The target is pyruvate kinase from Clostridium: MLTIATIGPKVRTRQDIKRIIGEGANSIRINFSHCDYDNVGEIIKYIKGSFPKISIIGDIQGHKVRVGRCFDKVIKVTNDNIIYFCSEDRYSDILEFWQHRNELLVPLNIEEQDLLECSVKTVFMKDGSMEFEVLSKQSGILQCRTVCGGVIRAEKGCNLPGLNRKSKEVNKKDFKDIKFCIDSKVDIIVYSYVYDEKDIDNFIGVVKELNKEQKYNPRLWAKIETEKAINNIKLISSKVDGVVLGRGDLLPETNIYKMALYQHNFIRAMKNSSKDVIIATHVLDSLKEEEKPTVNEMNDIFYCIGGGVSGFMLTGETSVGRDPVNAIRVLKRATEFYSKVFKKS

The starting design is a 93-residue helical minibinder: MQEYKDKIEKAKELALKARREGNSEQYAKYLKELADYAFDLAMDIEAKAEELERNGGADPEKIIELFRKVLELKDLADRSRAEAEKIEREINS

Predicted starting complex, target first:
Amino acid sequence: MLTIATIGPKVRTRQDIKRIIGEGANSIRINFSHCDYDNVGEIIKYIKGSFPKISIIGDIQGHKVRVGRCFDKVIKVTNDNIIYFCSEDRYSDILEFWQHRNELLVPLNIEEQDLLECSVKTVFMKDGSMEFEVLSKQSGILQCRTVCGGVIRAEKGCNLPGLNRKSKEVNKKDFKDIKFCIDSKVDIIVYSYVYDEKDIDNFIGVVKELNKEQKYNPRLWAKIETEKAINNIKLISSKVDGVVLGRGDLLPETNIYKMALYQHNFIRAMKNSSKDVIIATHVLDSLKEEEKPTVNEMNDIFYCIGGGVSGFMLTGETSVGRDPVNAIRVLKRATEFYSKVFKKS
Amino acid sequence: MQEYKDKIEKAKELALKARREGNSEQYAKYLKELADYAFDLAMDIEAKAEELERNGGADPEKIIELFRKVLELKDLADRSRAEAEKIEREINS
Repeated sequence: MLTIATIGPKVRTRQDIKRIIGEGANSIRINFSHCDYDNVGEIIKYIKGSFPKISIIGDIQGHKVRVGRCFDKVIKVTNDNIIYFCSEDRYSDILEFWQHRNELLVPLNIEEQDLLECSVKTVFMKDGSMEFEVLSKQSGILQCRTVCGGVIRAEKGCNLPGLNRKSKEVNKKDFKDIKFCIDSKVDIIVYSYVYDEKDIDNFIGVVKELNKEQKYNPRLWAKIETEKAINNIKLISSKVDGVVLGRGDLLPETNIYKMALYQHNFIRAMKNSSKDVIIATHVLDSLKEEEKPTVNEMNDIFYCIGGGVSGFMLTGETSVGRDPVNAIRVLKRATEFYSKVFKKS
Repeated sequence: MQEYKDKIEKAKELALKARREGNSEQYAKYLKELADYAFDLAMDIEAKAEELERNGGADPEKIIELFRKVLELKDLADRSRAEAEKIEREINS
């Protein structure tokens, strides 16, 4: 059973890594959405030298929509405020016009053409807790009414359900991150925010281009966190060595009532597969602040193990949670106990 | 948190010293360390700000102040990394 820990501010030193491996983490995940190559390179060297049986996972950002990094404000919006969204490529060119009108313009890391062609009706932020209704679109700029407000800042995660992105080449950031993974010889590379099999073809193509040596052959995983990817799971999974259900981003891409159904469909589709099947996000969220897990978290882990999953990926529970070692300990104890139950039956 | 603040200040001091001495290799090294520590502190503060925002009882101005600090630290990390990479390119040219 895979027990995957994500590094971050709470798991960054050699001692931190040694402790979580000692408690039962058998894989270490690096999230390239939030990483620095020099620190990561040192960690990879340490793990390869000291713990050669530990798998190193490089998680590539993929097609995740975010507020553009060029956004230089931290501002609270309240219900019924009018705000505008544009492509980050246009932001600097048109910002002065919006500033003169005292209207808020927010860049997104979406290509202008995709905004021009979209019929998106809603923009979500912060895992769906912030919501903006599209009132109109002119020249690729979405005029929105704030339904549920909050704080807008650079790099905040967004979801635009129904955004029909054309299959795209791997972007410059992802290309650089994949190259780093290959140069560092990580064991597994994960491509996140997959929509369809063409995204996987492009990802595989980049890996093959950057890695022509026969001696190194990383396993490739796809992270399933969109409705389109769920509906296309069999074709996507046929092209990779494993799949990860990203429940945190799947929620705002769909809705709360469909989450259990989509998880059930994912687990059923992957049952008896020879592929790696991983559950990520909302595994042990309570342990970010509390010592003991909830009954609901235990029920969820039990259900997933009964469905034949290969393991669990802890994210914020280890990277930023107050007690990463306890999070790994609890997960390992739960997975060992429940795995024995299903083996006996 | 205080550990990262101390490391940031030390890296700044060491980078300035290397720059004054004309030691480009050490200057780039300390700029990379500065970038690493600034980024890690930014992530720690961001996690705390997000938790306060989730709980709903915190002063909105405190949450905005924390996110502005995150923005400042990420910008510091980016500028320090970019300068270090520029120096390394010049050394290797």

The site consists mostly of target loops. The binder's second helix crosses target Pro9, His34 and Val320, with the charged Arg12, Asp36 and Asp38 nearby. Its third helix covers target Val74 and Val151, and both helices reach target Arg153.

All structures and binding effects here come from computation rather than measurement. Each variant edits the binder and is compared with the baseline, the best design so far.

## Variant 1: positions 35 and 78

Changing alanine 35 to aspartate and aspartate 78 to glutamine is expected to weaken the complex. Ala35 grazes target Asp36, so an acid here may be repelled, while neutral glutamine cannot keep Asp78's salt bridge to target Arg69. The variant has no reliable modelled placement, leaving both explanations tentative. The baseline stays.

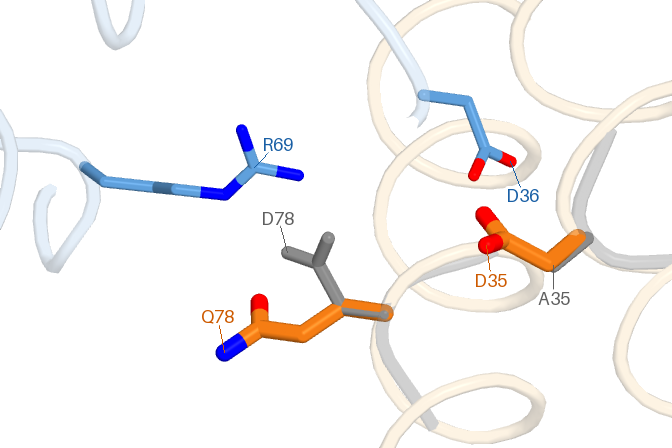
Alanine 35 to aspartate and aspartate 78 to glutamine, overlaid on the earlier pose near target Asp36 and Arg69, with old side chains gray, new ones orange and target residues blue. Dashes in these pictures mark polar contacts in a single prediction; the text counts only contacts that most of the models share.

## Variant 2: positions 64 and 78

With isoleucine 64 changed to tryptophan and aspartate 78 to tyrosine, the predicted interaction is severely undermined. Tryptophan may be too large for Ile64's place against target Val74 and Val151, and the acid facing target Arg69 is again removed. The new contacts cannot be modelled with confidence, and neither edit is kept.

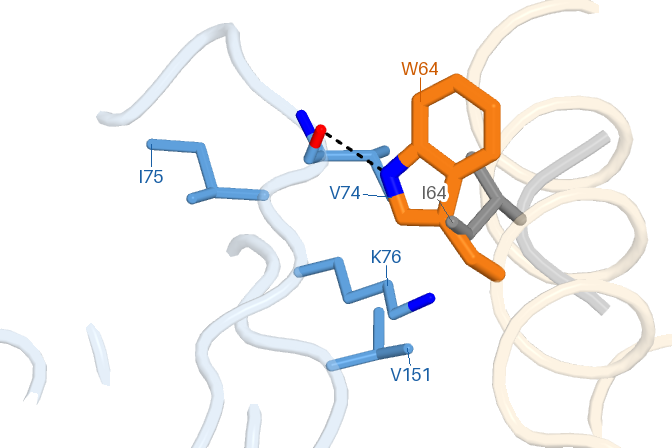
Isoleucine 64 to tryptophan, beside target Val74, Lys76 and Val151.

## Variant 3: positions 44 and 55

Aspartate 44 to glutamate with asparagine 55 to lysine is predicted to bind much more tightly than the baseline. The longer Glu44 keeps contact with target Pro9 and reaches target Lys10 for a salt bridge. Position 55, previously without a steady partner, pairs with target Glu289. These charge pairs plausibly outweigh a lost bridge between binder Glu53 and target Lys126. Both edits enter the baseline.

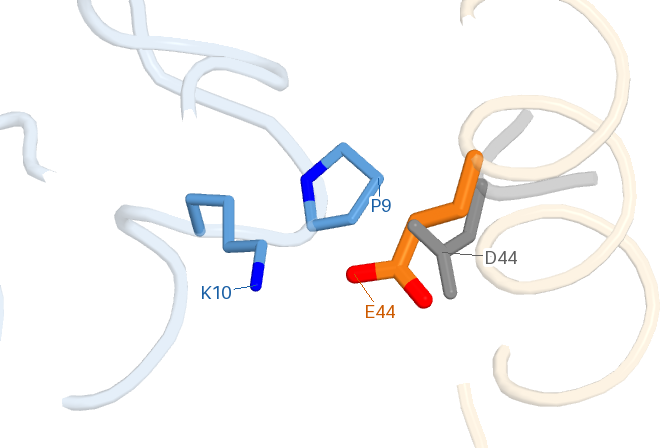
Aspartate 44 to glutamate, beside target Pro9 and Lys10.

## Variant 4: positions 36 and 53

The computed outcome of aspartate 36 to tyrosine and glutamate 53 to tryptophan is a large loss of binding. The edits remove an acid close to target Asp36, but also one that bridges to target Lys156. The bulky rings may not fit, though no dependable bound structure shows this. Both are discarded.

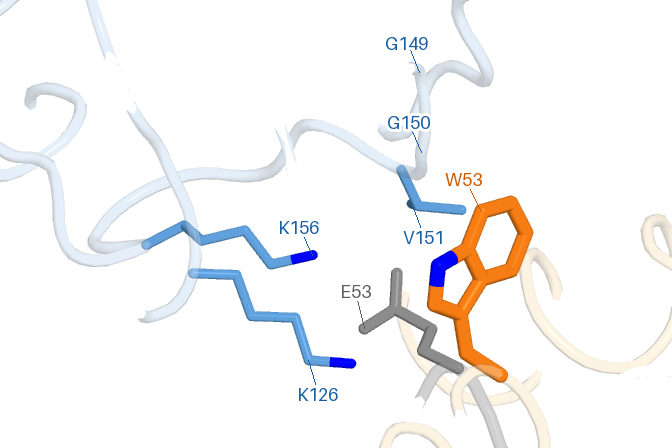
Glutamate 53 to tryptophan, near target Lys126, Gly150 and Lys156.

## Variant 5: positions 36 and 40

There is reason to expect that aspartate 36 to leucine and aspartate 40 to phenylalanine make binding stronger. Leu36 rests against target Asp36 and Asn39 without the former like-charge pairing. Phe40 gives up a salt bridge to target Arg12 but spreads over target Gly8, Pro9, Arg12 and Asn39, while binder Tyr4 gains a hydrogen bond to that arginine. Less repulsion and more buried surface may both contribute. The pair carries forward.

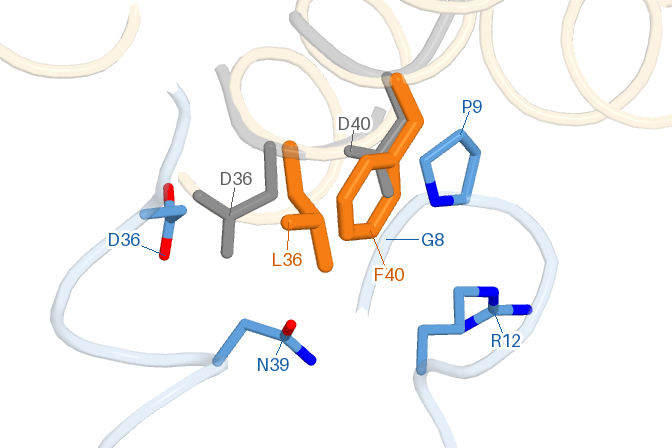
Aspartate 36 to leucine and aspartate 40 to phenylalanine, among target Gly8, Pro9, Arg12, Asp36 and Asn39.

## Variant 6: positions 39 and 44

The variant changing phenylalanine 39 to methionine and glutamate 44 to leucine is predicted to bind more avidly than the baseline. Flexible Met39 retains the ring's contacts with target His34 and Cys35. Leu44 loses the salt bridge but lies against target Pro9, Lys10 and Val320, and binder Met43 now reaches that valine too. A more continuous nonpolar patch may repay the lost charge pair. This becomes the baseline.

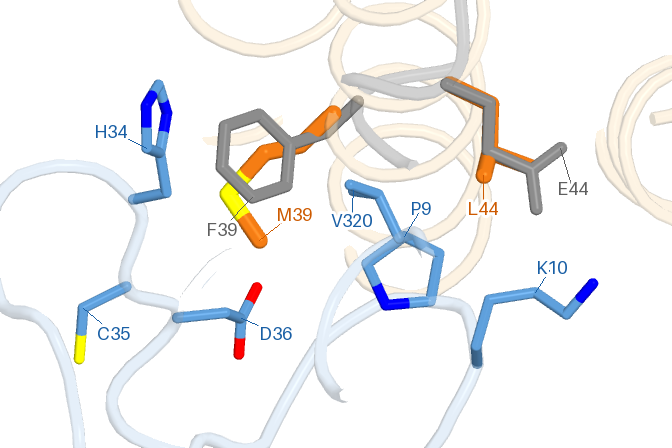
Phenylalanine 39 to methionine and glutamate 44 to leucine, with target Pro9, Lys10, His34, Cys35 and Val320.

## Variant 7: positions 4 and 44

Tyrosine 4 to isoleucine with leucine 44 to methionine is expected to leave binding essentially unchanged. Ile4 loses the hydrogen bonds to target Arg12 and the Pro9 backbone, while Met44 keeps only Pro9 among leucine's target partners. The contacts do not explain why these losses cost so little. The baseline is retained.

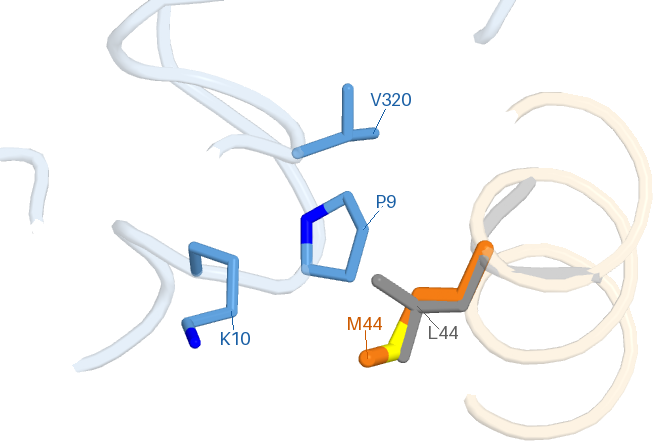
Leucine 44 to methionine, near target Pro9, Lys10 and Val320.

## Variant 8: positions 47 and 81

On changing alanine 47 to isoleucine and arginine 81 to tyrosine, the modelled interaction is greatly weakened. Arg81 bridges to target Asp36 and Asp38, whereas uncharged tyrosine only brushes that acidic stretch. Ile47 still meets target Val320, though its branched side chain may crowd it. Neither edit is adopted.

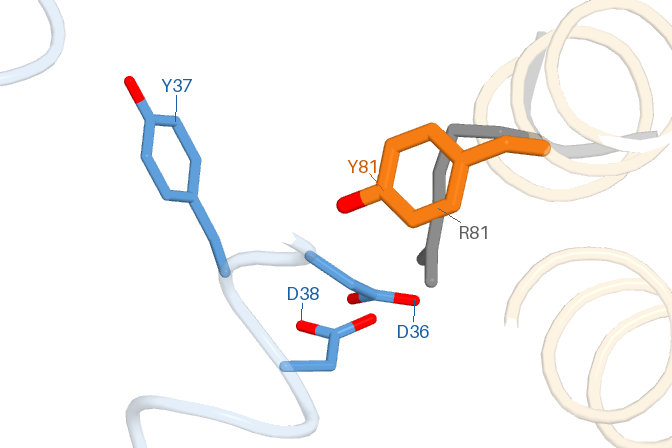
Arginine 81 to tyrosine, beside target Asp36, Tyr37 and Asp38.

## Variant 9: positions 60 and 67

Proline 60 to tyrosine with phenylalanine 67 to tyrosine is probably indistinguishable from the baseline in predicted binding. Tyr60 keeps contact with target Lys76 and adds Val151, while Tyr67 holds target Val151 and Arg153 but loses Val74. Gain and loss may cancel, and the baseline stands.

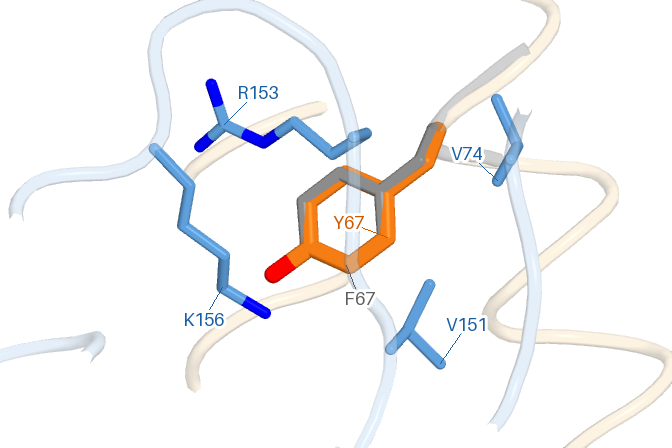
Phenylalanine 67 to tyrosine, among target Val74, Val151 and Arg153.

## Variant 10: positions 32 and 43

The predicted result of lysine 32 to histidine and methionine 43 to phenylalanine is poorer engagement. Histidine, shorter and mostly neutral, loses the salt bridge to target Asp38. Phe43 touches target Pro9, His34 and Val320 as methionine does. The missing bridge is the visible suspect, but the rigid ring could also cost something. Both edits are dropped.

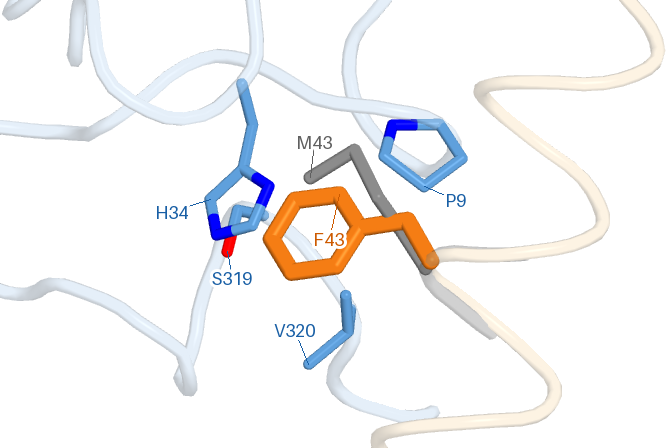
Methionine 43 to phenylalanine, among target Pro9, His34 and Val320.

## Variant 11: positions 36 and 51

Leucine 36 to glutamate and glutamate 51 to phenylalanine can be expected to make binding weaker. Phe51 removes a like-charge pairing with target Glu289, but Glu36 restores one with target Asp36. Binder Met39 and Phe40 also lose touch with target Cys35 and Gly8, respectively, suggesting a disturbed patch. The baseline remains.

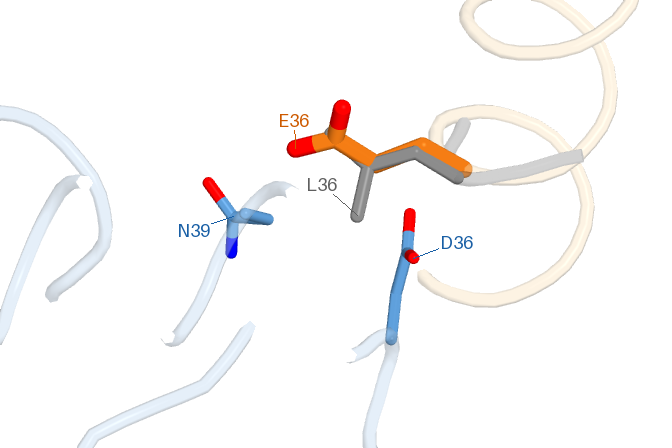
Leucine 36 to glutamate, beside target Asp36 and Asn39.

## Variant 12: positions 40 and 44

The variant changing phenylalanine 40 to glutamate and leucine 44 to isoleucine is expected to bind less avidly than the baseline. Glu40 gains a salt bridge to target Arg12 but leaves Gly8, and Ile44 no longer reaches target Lys10 or Val320. Surface coverage seems to matter more here than a charge pair. Neither edit is kept.

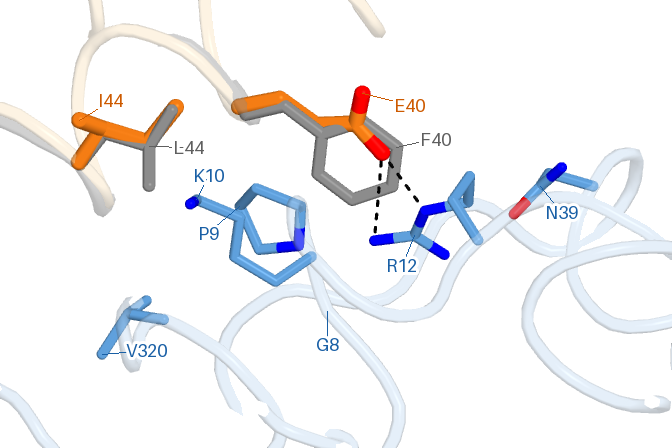
Phenylalanine 40 to glutamate and leucine 44 to isoleucine, with target Gly8, Pro9, Lys10, Arg12 and Val320.

## Variant 13: positions 50 and 51

Glutamate 50 to serine with glutamate 51 to aspartate is expected to leave the complex about as stable. Ser50 replaces salt bridges to target Lys126 and Arg153 with a backbone hydrogen bond to that lysine, and position 51 remains an acid near target Glu289. The bridges may contribute little, perhaps because water competes for the charges. The baseline is unchanged.

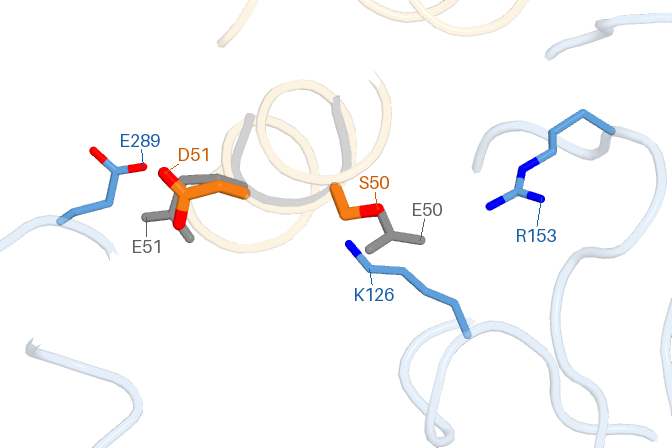
Glutamate 50 to serine and glutamate 51 to aspartate, near target Lys126, Arg153 and Glu289.

## Variant 14: positions 36 and 53

With leucine 36 changed to serine and glutamate 53 to phenylalanine, the computed interaction is sharply undermined. Ser36 hydrogen-bonds to target Asp36 but lacks leucine's packing. Phe53 trades the bridge to target Lys156 for contact with target Gly150, and binder Glu50 loses its bridge to target Arg153. Either edit could be responsible, and both are rejected.

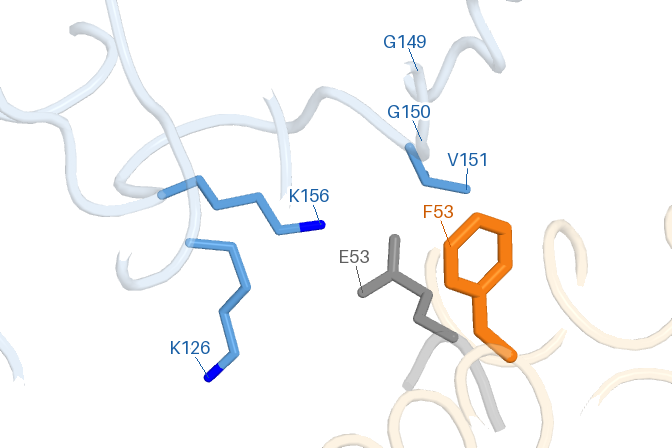
Glutamate 53 to phenylalanine, near target Lys126, Gly150 and Lys156.

## What the predictions favor

The best design overall is variant 6: MQEYKDKIEKAKELALKARREGNSEQYAKYLKELALYAMFLAMLIEAKAEELERKGGADPEKIIELFRKVLELKDLADRSRAEAEKIEREINS

It differs from the start by Leu36, Met39, Phe40, Leu44 and Lys55, and is predicted to bind far better, with a confidently modelled interface.

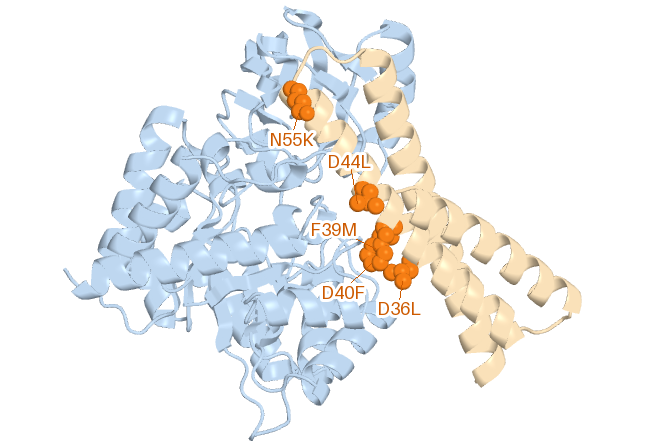
The whole final complex, with the target pale blue, the binder pale orange and side chains that differ from the start as orange spheres.

The predictions favor a nonpolar face on the binder's second helix: leucine at 36, phenylalanine at 40, methionines at 39 and 43, and leucine at 44, covering the target around Pro9, His34, Asn39 and Val320. Binder Ile64 and Phe67 supply a second patch against target Val74 and Val151.

Around these patches, they favor keeping binder Lys32 and Arg81 opposite the target's Asp36 to Asp38 stretch, Glu53 opposite target Lys156, and Asp78 opposite target Arg69. Binder Tyr4 and Glu50 appear more tolerant of change, and Lys55 has no steady contact in the final model.

Variants fare worse when they put an acid at binder position 35, 36 or 40, add bulk at 47 or 64, or replace the charges at 53, 78 or 81 with aromatic rings. Because every edit is tested alongside another, these preferences for single positions remain inferences.